Biochemist: The target is a dynein light chain from Papaver nudicaule, and the binder is a nanobody.

Target sequence: MNISATGTTATKATKIRRMPSLEEAMKLATLADDLNVTVRSASMHVAMQQKAFLIARNLLAVDKSNKIVKPTPTQIALAIKKEFDASYGPAWHCIVGKSFGSFVTHSPGGFLYFSIDNLSLLLFKTEVQPVIQ

Starting nanobody: DVQLVESGGGSVQAGGSLRLSCAASGRKSYFNAMAWFRQAPGKEREFVVAISLEFEETSYADSVKGRFTISVDNAKDTVYLQMNSLKPEDTAVYYCAARKRYNGYRVLRLYWGLGTQVTVSS

Co-folded model of the target and the binder:
Amino acid sequence: MNISATGTTATKATKIRRMPSLEEAMKLATLADDLNVTVRSASMHVAMQQKAFLIARNLLAVDKSNKIVKPTPTQIALAIKKEFDASYGPAWHCIVGKSFGSFVTHSPGGFLYFSIDNLSLLLFKTEVQPVIQ
Amino acid sequence: DVQLVESGGGSVQAGGSLRLSCAASGRKSYFNAMAWFRQAPGKEREFVVAISLEFEETSYADSVKGRFTISVDNAKDTVYLQMNSLKPEDTAVYYCAARKRYNGYRVLRLYWGLGTQVTVSS
């Protein structure tokens, strides 16, 4: 079975994204475990996944004793989308909820579906094409 | 459920050697990679070495290259870590970790052992 063929689907680009080294993959899995993150599916560089996990964990670390209102799923989604647009260029989309069905088309290297605690997060990139008339 | 059991830890003087073992109660075909991590008191857990069970490729942290060697015993589903030229900085609890073989639609987490203490005195 050719499980490595996923890297060849981006053949039109002169740059094929490098698969993570074994070290990078194990470090990412360790970070995910430490942050109570479960990755369901990913097509995304390790550093980008790490950023998503850390943003989500930081947003959820609000202490009720400090009387800070916890962010809504929409606020979490907006924060992650904005950071990803700023860091990696548009157009990122993020869906956050306890339970949802989804099916999306995404740019190569621009897909991450994970849960943290009791929340599921779907983060993906599409190509922005301006309408010119 | 799959269990990972480390053994072989202990105390040794600087310059000495130890050989750690990690036995997987599952099967070799159940995992596609195994790794060693270590954690010293007050420090973050750090990567030491990993091996792909599918391709037999290895990856070492820079701090242990040339001193540590990972190997696999096909007959016993056991992964070994030979640690030579040990330094006091290698003192830590060493953890074995394994990644389950992917089948494309399952949520996968690392399996961890309970750890084994390695103490290197000067």

Where do they meet?

Structural biologist: Mainly along the target's helical stretch from Leu22 to Asp33, and beside its strand residue Arg40. Numbering is sequential along each chain, without an antibody scheme. Mutations are always in the binder, and the residues they touch are the target's. All structures and outcomes here are predictions, not laboratory measurements.

Biochemist: The first round pairs Tyr105Phe with Arg109Tyr, both in CDR3. What happens?

Structural biologist: Tyr105 grazes Arg40, and Arg109 hydrogen bonds to Asn36. The variant is much less likely to bind, by the model. It has no reliable pose, though losing that hydrogen bond could matter.

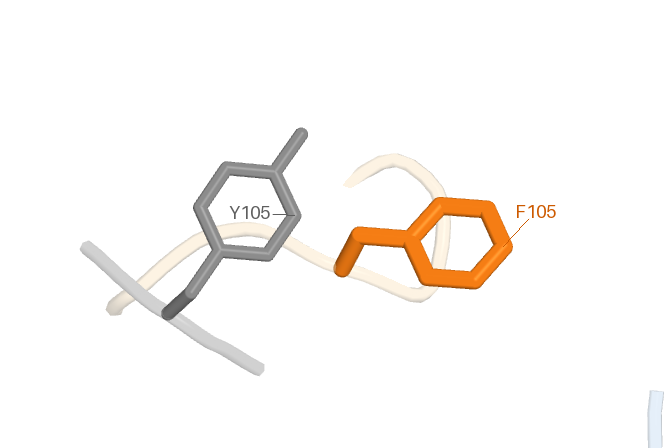
Tyr105Phe, with no target residue near enough to draw; close-ups show old side chains gray, new ones orange and target residues blue. Here and below, any dashes link polar atoms that lie close in one sampled model; the text follows the consensus of the predictions, so the two can differ.

Biochemist: What about Ser52Leu in CDR2 and Ala97Gly in CDR3?

Structural biologist: Ser52 brushes Leu22, and Ala97 brushes Met26. The model makes binding far less likely and settles on no pose. Leucine may crowd the helix, or glycine loosen the loop's base.

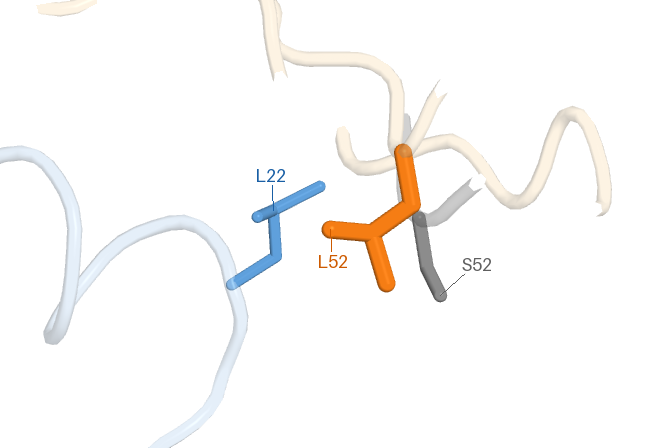
Ser52Leu beside the target's Leu22.

Biochemist: And Ser52Thr with Arg109Thr?

Structural biologist: The originals again meet Leu22 and Asn36. Predicted binding becomes less likely. Placement is uncertain, but threonine may be too short to replace arginine's hydrogen bond.

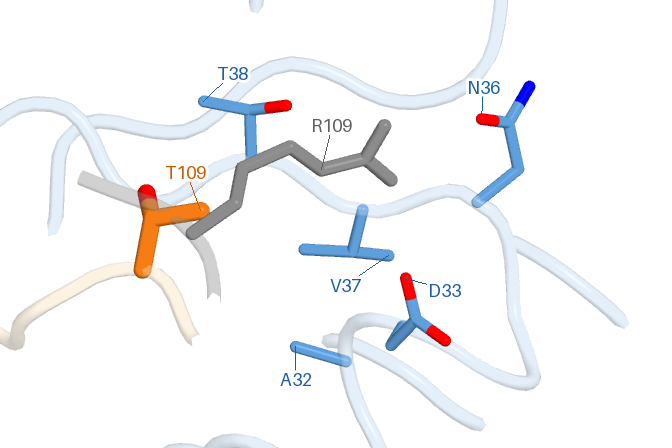
Arg109Thr near the target's Asp33, Asn36 and Thr38.

Biochemist: How do Ala97Lys and Leu108Ile fare in CDR3?

Structural biologist: Ala97 lightly touches Met26, and Leu108 lightly touches Val39. This pair is less likely to bind, by the model. No dependable pose emerges; burying a charge beside methionine could be costly.

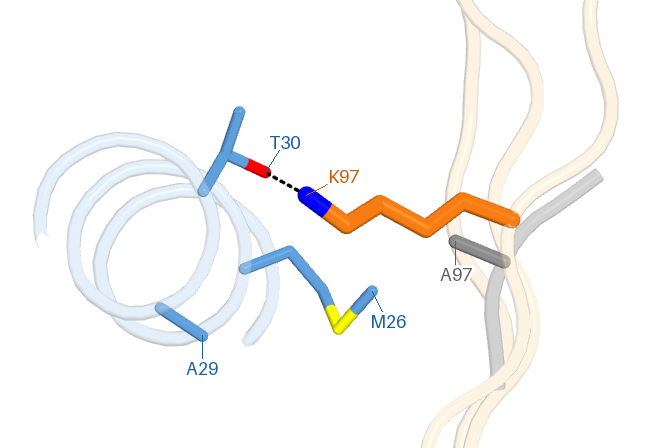
Ala97Lys with the target's Met26, Ala29 and Thr30.

Biochemist: Next come Ala33Gly in CDR1 and Ala50Met in CDR2.

Structural biologist: Ala33 skims Leu22, while Ala50 rests against it. The modelled chance of binding drops sharply. Without a trustworthy pose, I can only suggest that methionine overfills a snug spot.

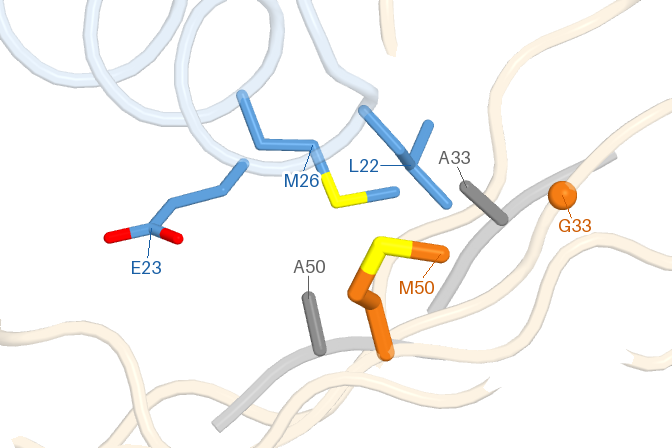
Ala50Met and Ala33Gly near the target's Leu22, Glu23 and Met26.

Biochemist: What of Ala35Trp in CDR1 with Arg106Glu in CDR3?

Structural biologist: Ala35 sits against Met26, and Arg106 grazes Arg40. Binding is much less likely, by the model, which cannot place the variant confidently. Tryptophan may not fit where a methyl group already reaches the target.

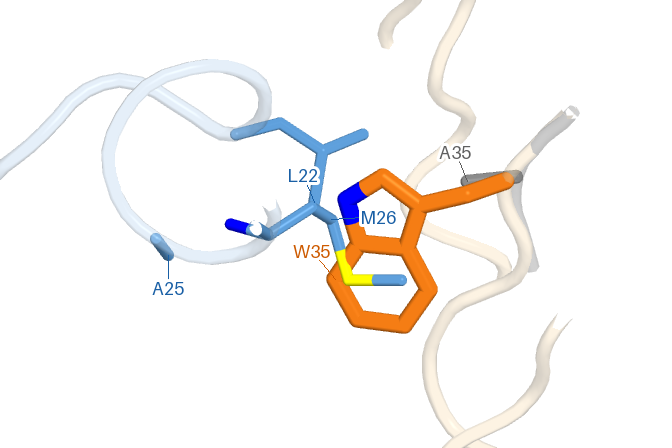
Ala35Trp with the target's Leu22, Ala25 and Met26.

Biochemist: Then Ala33Leu, with Ile51Asp in CDR2?

Structural biologist: Both originals only brush Leu22. The prediction makes this variant less likely to bind, so the starting nanobody remains the best design so far. The pose is unclear, but position 51 usually faces a nanobody's core, where aspartate would be unwelcome.

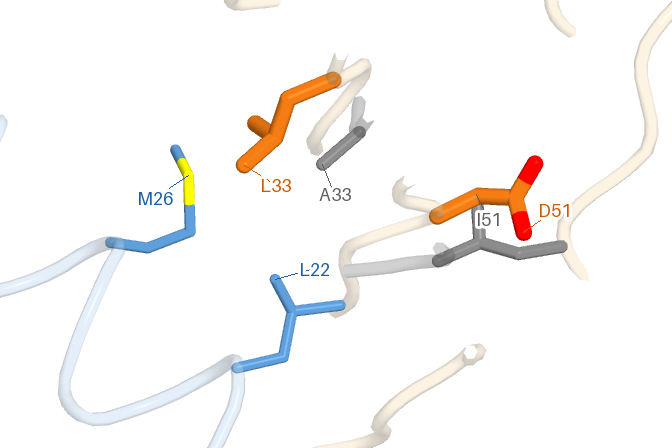
Ala33Leu and Ile51Asp near the target's Leu22 and Met26.

Biochemist: What do Glu56Gly in CDR2 and Arg99Leu in CDR3 do?

Structural biologist: Glu56 has no lasting contact, and Arg99 skims Ala25 and Met26. The variant is more likely to bind, by the model, and becomes the best design so far, carrying both mutations forward. Leu99 nestles against Met26, while Gly56 stays clear of the target. The pose shifts: the binder's Ser59 now leans on Leu22, and its Leu110 stops packing against Met26. Trading a charge for a hydrocarbon probably suits this nonpolar patch, though glycine may contribute too.

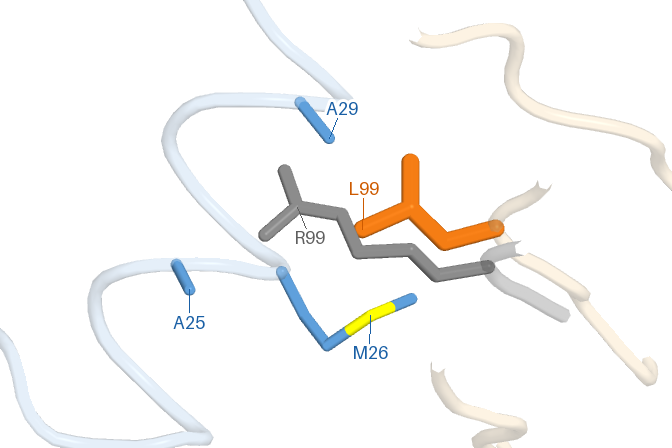
Arg99Leu with the target's Ala25, Met26 and Ala29.

Biochemist: On that background, how about Ala35Ile and Ser52Lys?

Structural biologist: Ala35 lies against Met26, and Ser52 grazes Leu22. The model rates binding far less likely and offers no firm pose. Both replacements are larger, so either might crowd the helix.

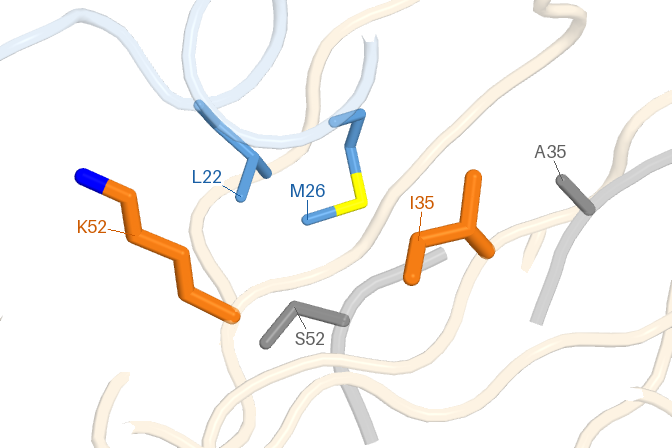
Ala35Ile and Ser52Lys beside the target's Leu22 and Met26.

Biochemist: And Arg106Pro with Arg109Thr?

Structural biologist: Arg106 brushes Val39, Arg40 and Ser41; Arg109 by now has no steady partner. These leave the nanobody less likely to bind, by the model. In a shifted pose, Pro106 just reaches Ala42, and Thr109 holds no contact. Proline may constrain CDR3 awkwardly.

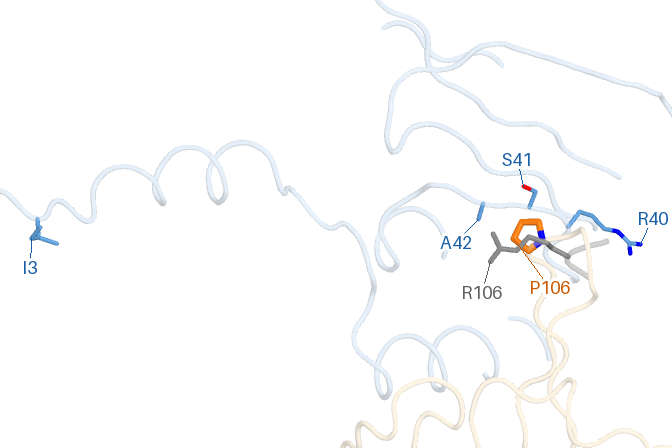
Arg106Pro near the target's Arg40, Ser41 and Ala42.

Biochemist: What follows from Ser52Trp plus Val107Phe in CDR3?

Structural biologist: Ser52 skims Leu22, and Val107 skims Thr38, Val39 and Arg40. Binding becomes much less likely in the prediction. Trp52 does press on Leu22, but the binder's Ser59 loses its packing there, and Phe107 only grazes Val39. Tryptophan may gain its contact at a neighbor's expense.

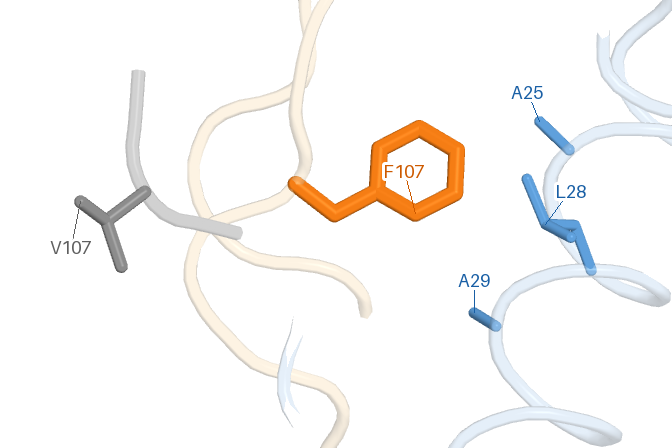
Val107Phe with the target's Ala25, Leu28 and Ala29.

Biochemist: How about Ala35Arg and Leu99Phe?

Structural biologist: Both current residues lie against Met26. By the model, this variant is far less likely to bind. No convincing pose appears, perhaps because extra bulk and a charge leave Met26 poorly accommodated.

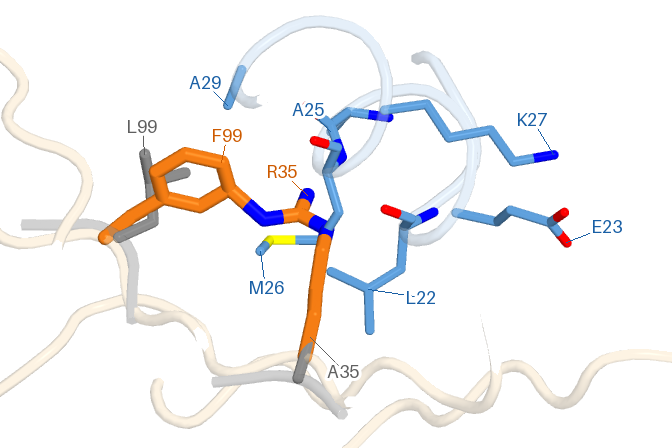
Leu99Phe and Ala35Arg around the target's Leu22, Ala25, Met26 and Ala29.

Biochemist: And Ser59Arg in CDR2 with Val107Phe?

Structural biologist: Ser59 leans on Leu22, while Val107 brushes Thr38 through Arg40. The predicted likelihood of binding falls. The pose moves, leaving Arg59 only skimming Ser21, Leu22 and Glu23, and Phe107 skimming Val39 and Arg40. Looser packing on Leu22 may be the cost.

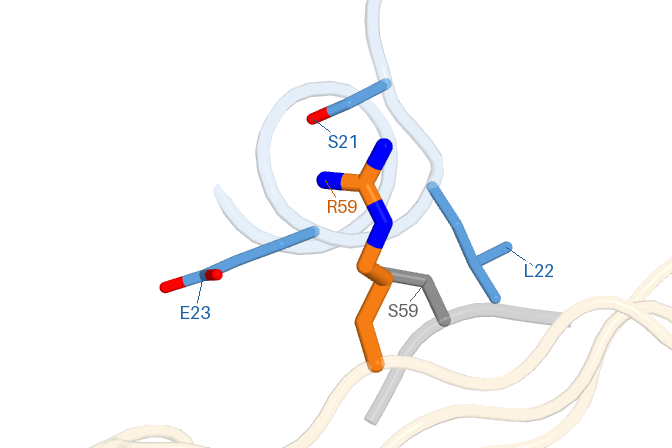
Ser59Arg beside the target's Ser21, Leu22 and Glu23.

Biochemist: What about Ser59Gln with Leu110Met in CDR3?

Structural biologist: Ser59 meets Leu22, and Leu110 covers Ala29, Thr30 and Asp33. The model finds the variant less likely to bind. The binder shifts, and Gln59 hydrogen bonds to Ser21 and the backbone of Leu22 and Glu23, also packing against Glu23. Met110 lies on Met26 and Ala29, giving up packing on Thr30 and Asp33. The new hydrogen bonds may not repay that loss, since exposed polar groups already bond with water.

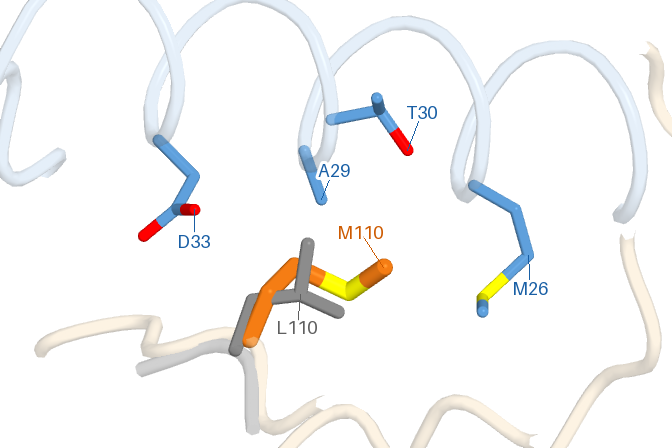
Leu110Met with the target's Met26, Ala29, Thr30 and Asp33.

Biochemist: How does Ala35Trp fare alongside Thr58Ile in CDR2?

Structural biologist: Ala35 rests on Met26, and Thr58 grazes Leu22. Binding is far less likely, by the model, and no pose is secure. Tryptophan has now done this with different partners, which suggests little room at position 35.

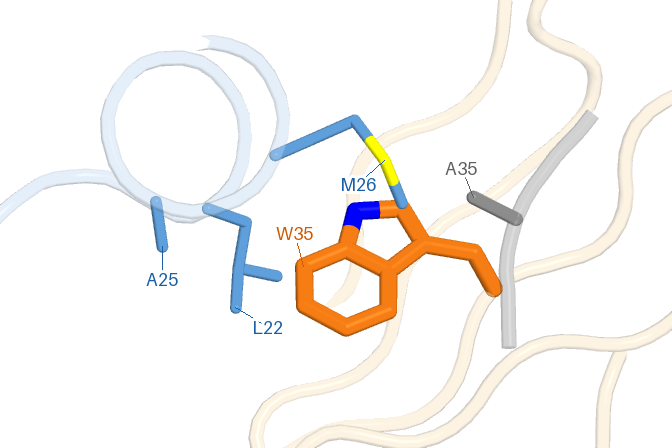
Ala35Trp near the target's Leu22, Ala25 and Met26.

Biochemist: And Ala33Thr with Ala35Leu?

Structural biologist: Ala33 brushes Leu22 and Met26, and Ala35 sits against Met26. The computed chance of binding falls steeply. The placement is unresolved, but even leucine may be too large at position 35.

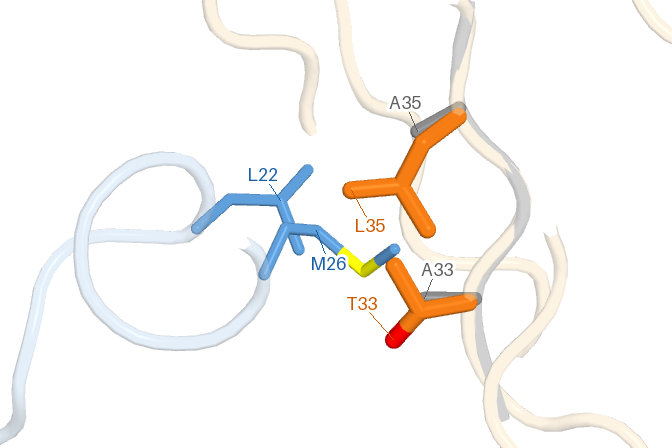
Ala33Thr and Ala35Leu beside the target's Leu22 and Met26.

Biochemist: What happens with Gly104Tyr and Val107His in CDR3?

Structural biologist: Gly104 has no stable contact, and Val107 lightly touches Thr38 through Arg40. The variant is about as likely to bind, by the model, and is not kept. The pose shifts, and neither new residue holds on to the target, so this stretch probably contributes little.

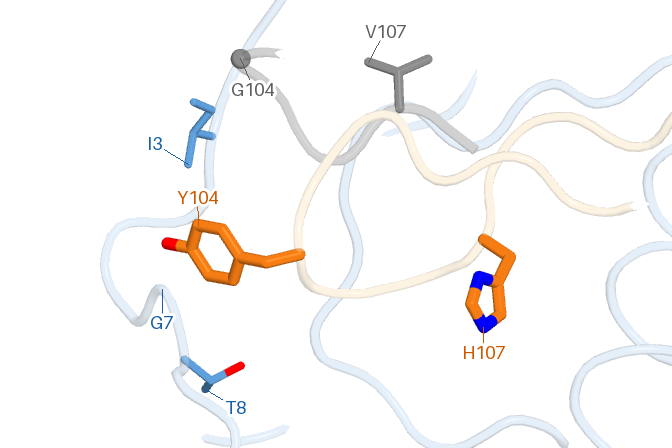
Val107His and Gly104Tyr with the target's Ile3, Gly7 and Thr8.

Biochemist: And Ala33Ile with Ala97Leu?

Structural biologist: Ala33 skims Leu22 and Met26, and Ala97 skims Met26. Together they make binding more likely, by the model, giving a new best design so far. With a shift in pose, Ile33 packs against Leu22 and Met26, and Leu97 against Met26. They plausibly fill gaps around these nonpolar side chains, though their contributions cannot be separated. Leucine at position 33 fared worse earlier, but with Ile51Asp and on another background.

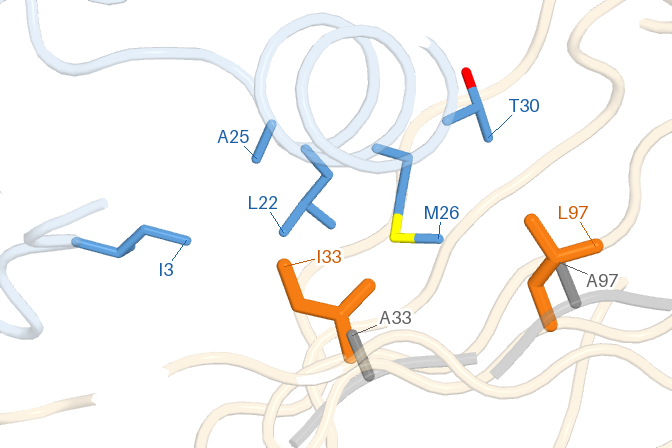
Ala33Ile and Ala97Leu with the target's Leu22, Ala25, Met26 and Thr30.

Biochemist: Which design comes out best overall?

Structural biologist: The one carrying Ala33Ile, Glu56Gly, Ala97Leu and Arg99Leu. By the model, it is far more likely to bind than the starting nanobody, although confidence in its interface is only moderate.

Final nanobody: DVQLVESGGGSVQAGGSLRLSCAASGRKSYFNIMAWFRQAPGKEREFVVAISLEFGETSYADSVKGRFTISVDNAKDTVYLQMNSLKPEDTAVYYCLALKRYNGYRVLRLYWGLGTQVTVSS

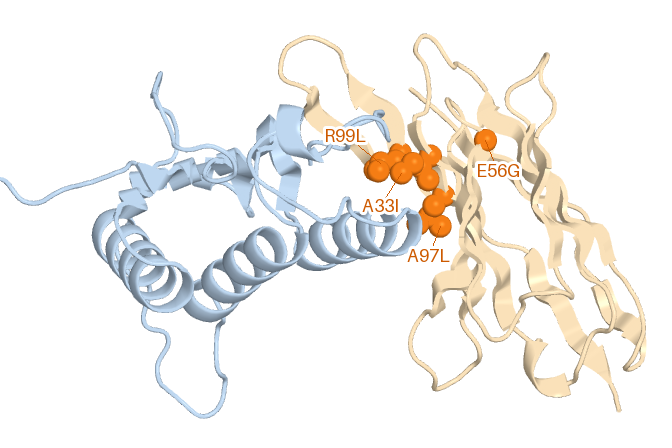
The final complex, with the target pale blue, the binder pale orange and side chains that differ from the start as orange spheres.

Biochemist: So what does this target want from a binder?

Structural biologist: The predictions favor close, nonpolar packing around the target's Met26 and Leu22. Met26 is surrounded by the binder's Ile33, Ala35, Phe37, Leu97 and Leu99, so medium aliphatic side chains seem to suit positions 33, 97 and 99. Leu22 meets the binder's Ile33, Ala50, Ser52, Glu57 and Ser59.

Along the helix, the binder's Phe47 covers Glu23 and Lys27, and its Leu110 covers Ala29, Thr30 and Asp33. Polar partners serve the acidic end: the binder's Trp112 hydrogen bonds to Asp33, and its Arg45 forms a salt bridge with Asp34.

The predictions also favor keeping binder positions 35, 50, 52 and 59 small, and avoiding charge against Met26. Mutations always come in pairs, so these preferences are inferences. The most consistent warning is at Ala35, where every larger replacement belongs to a variant predicted to be much less likely to bind.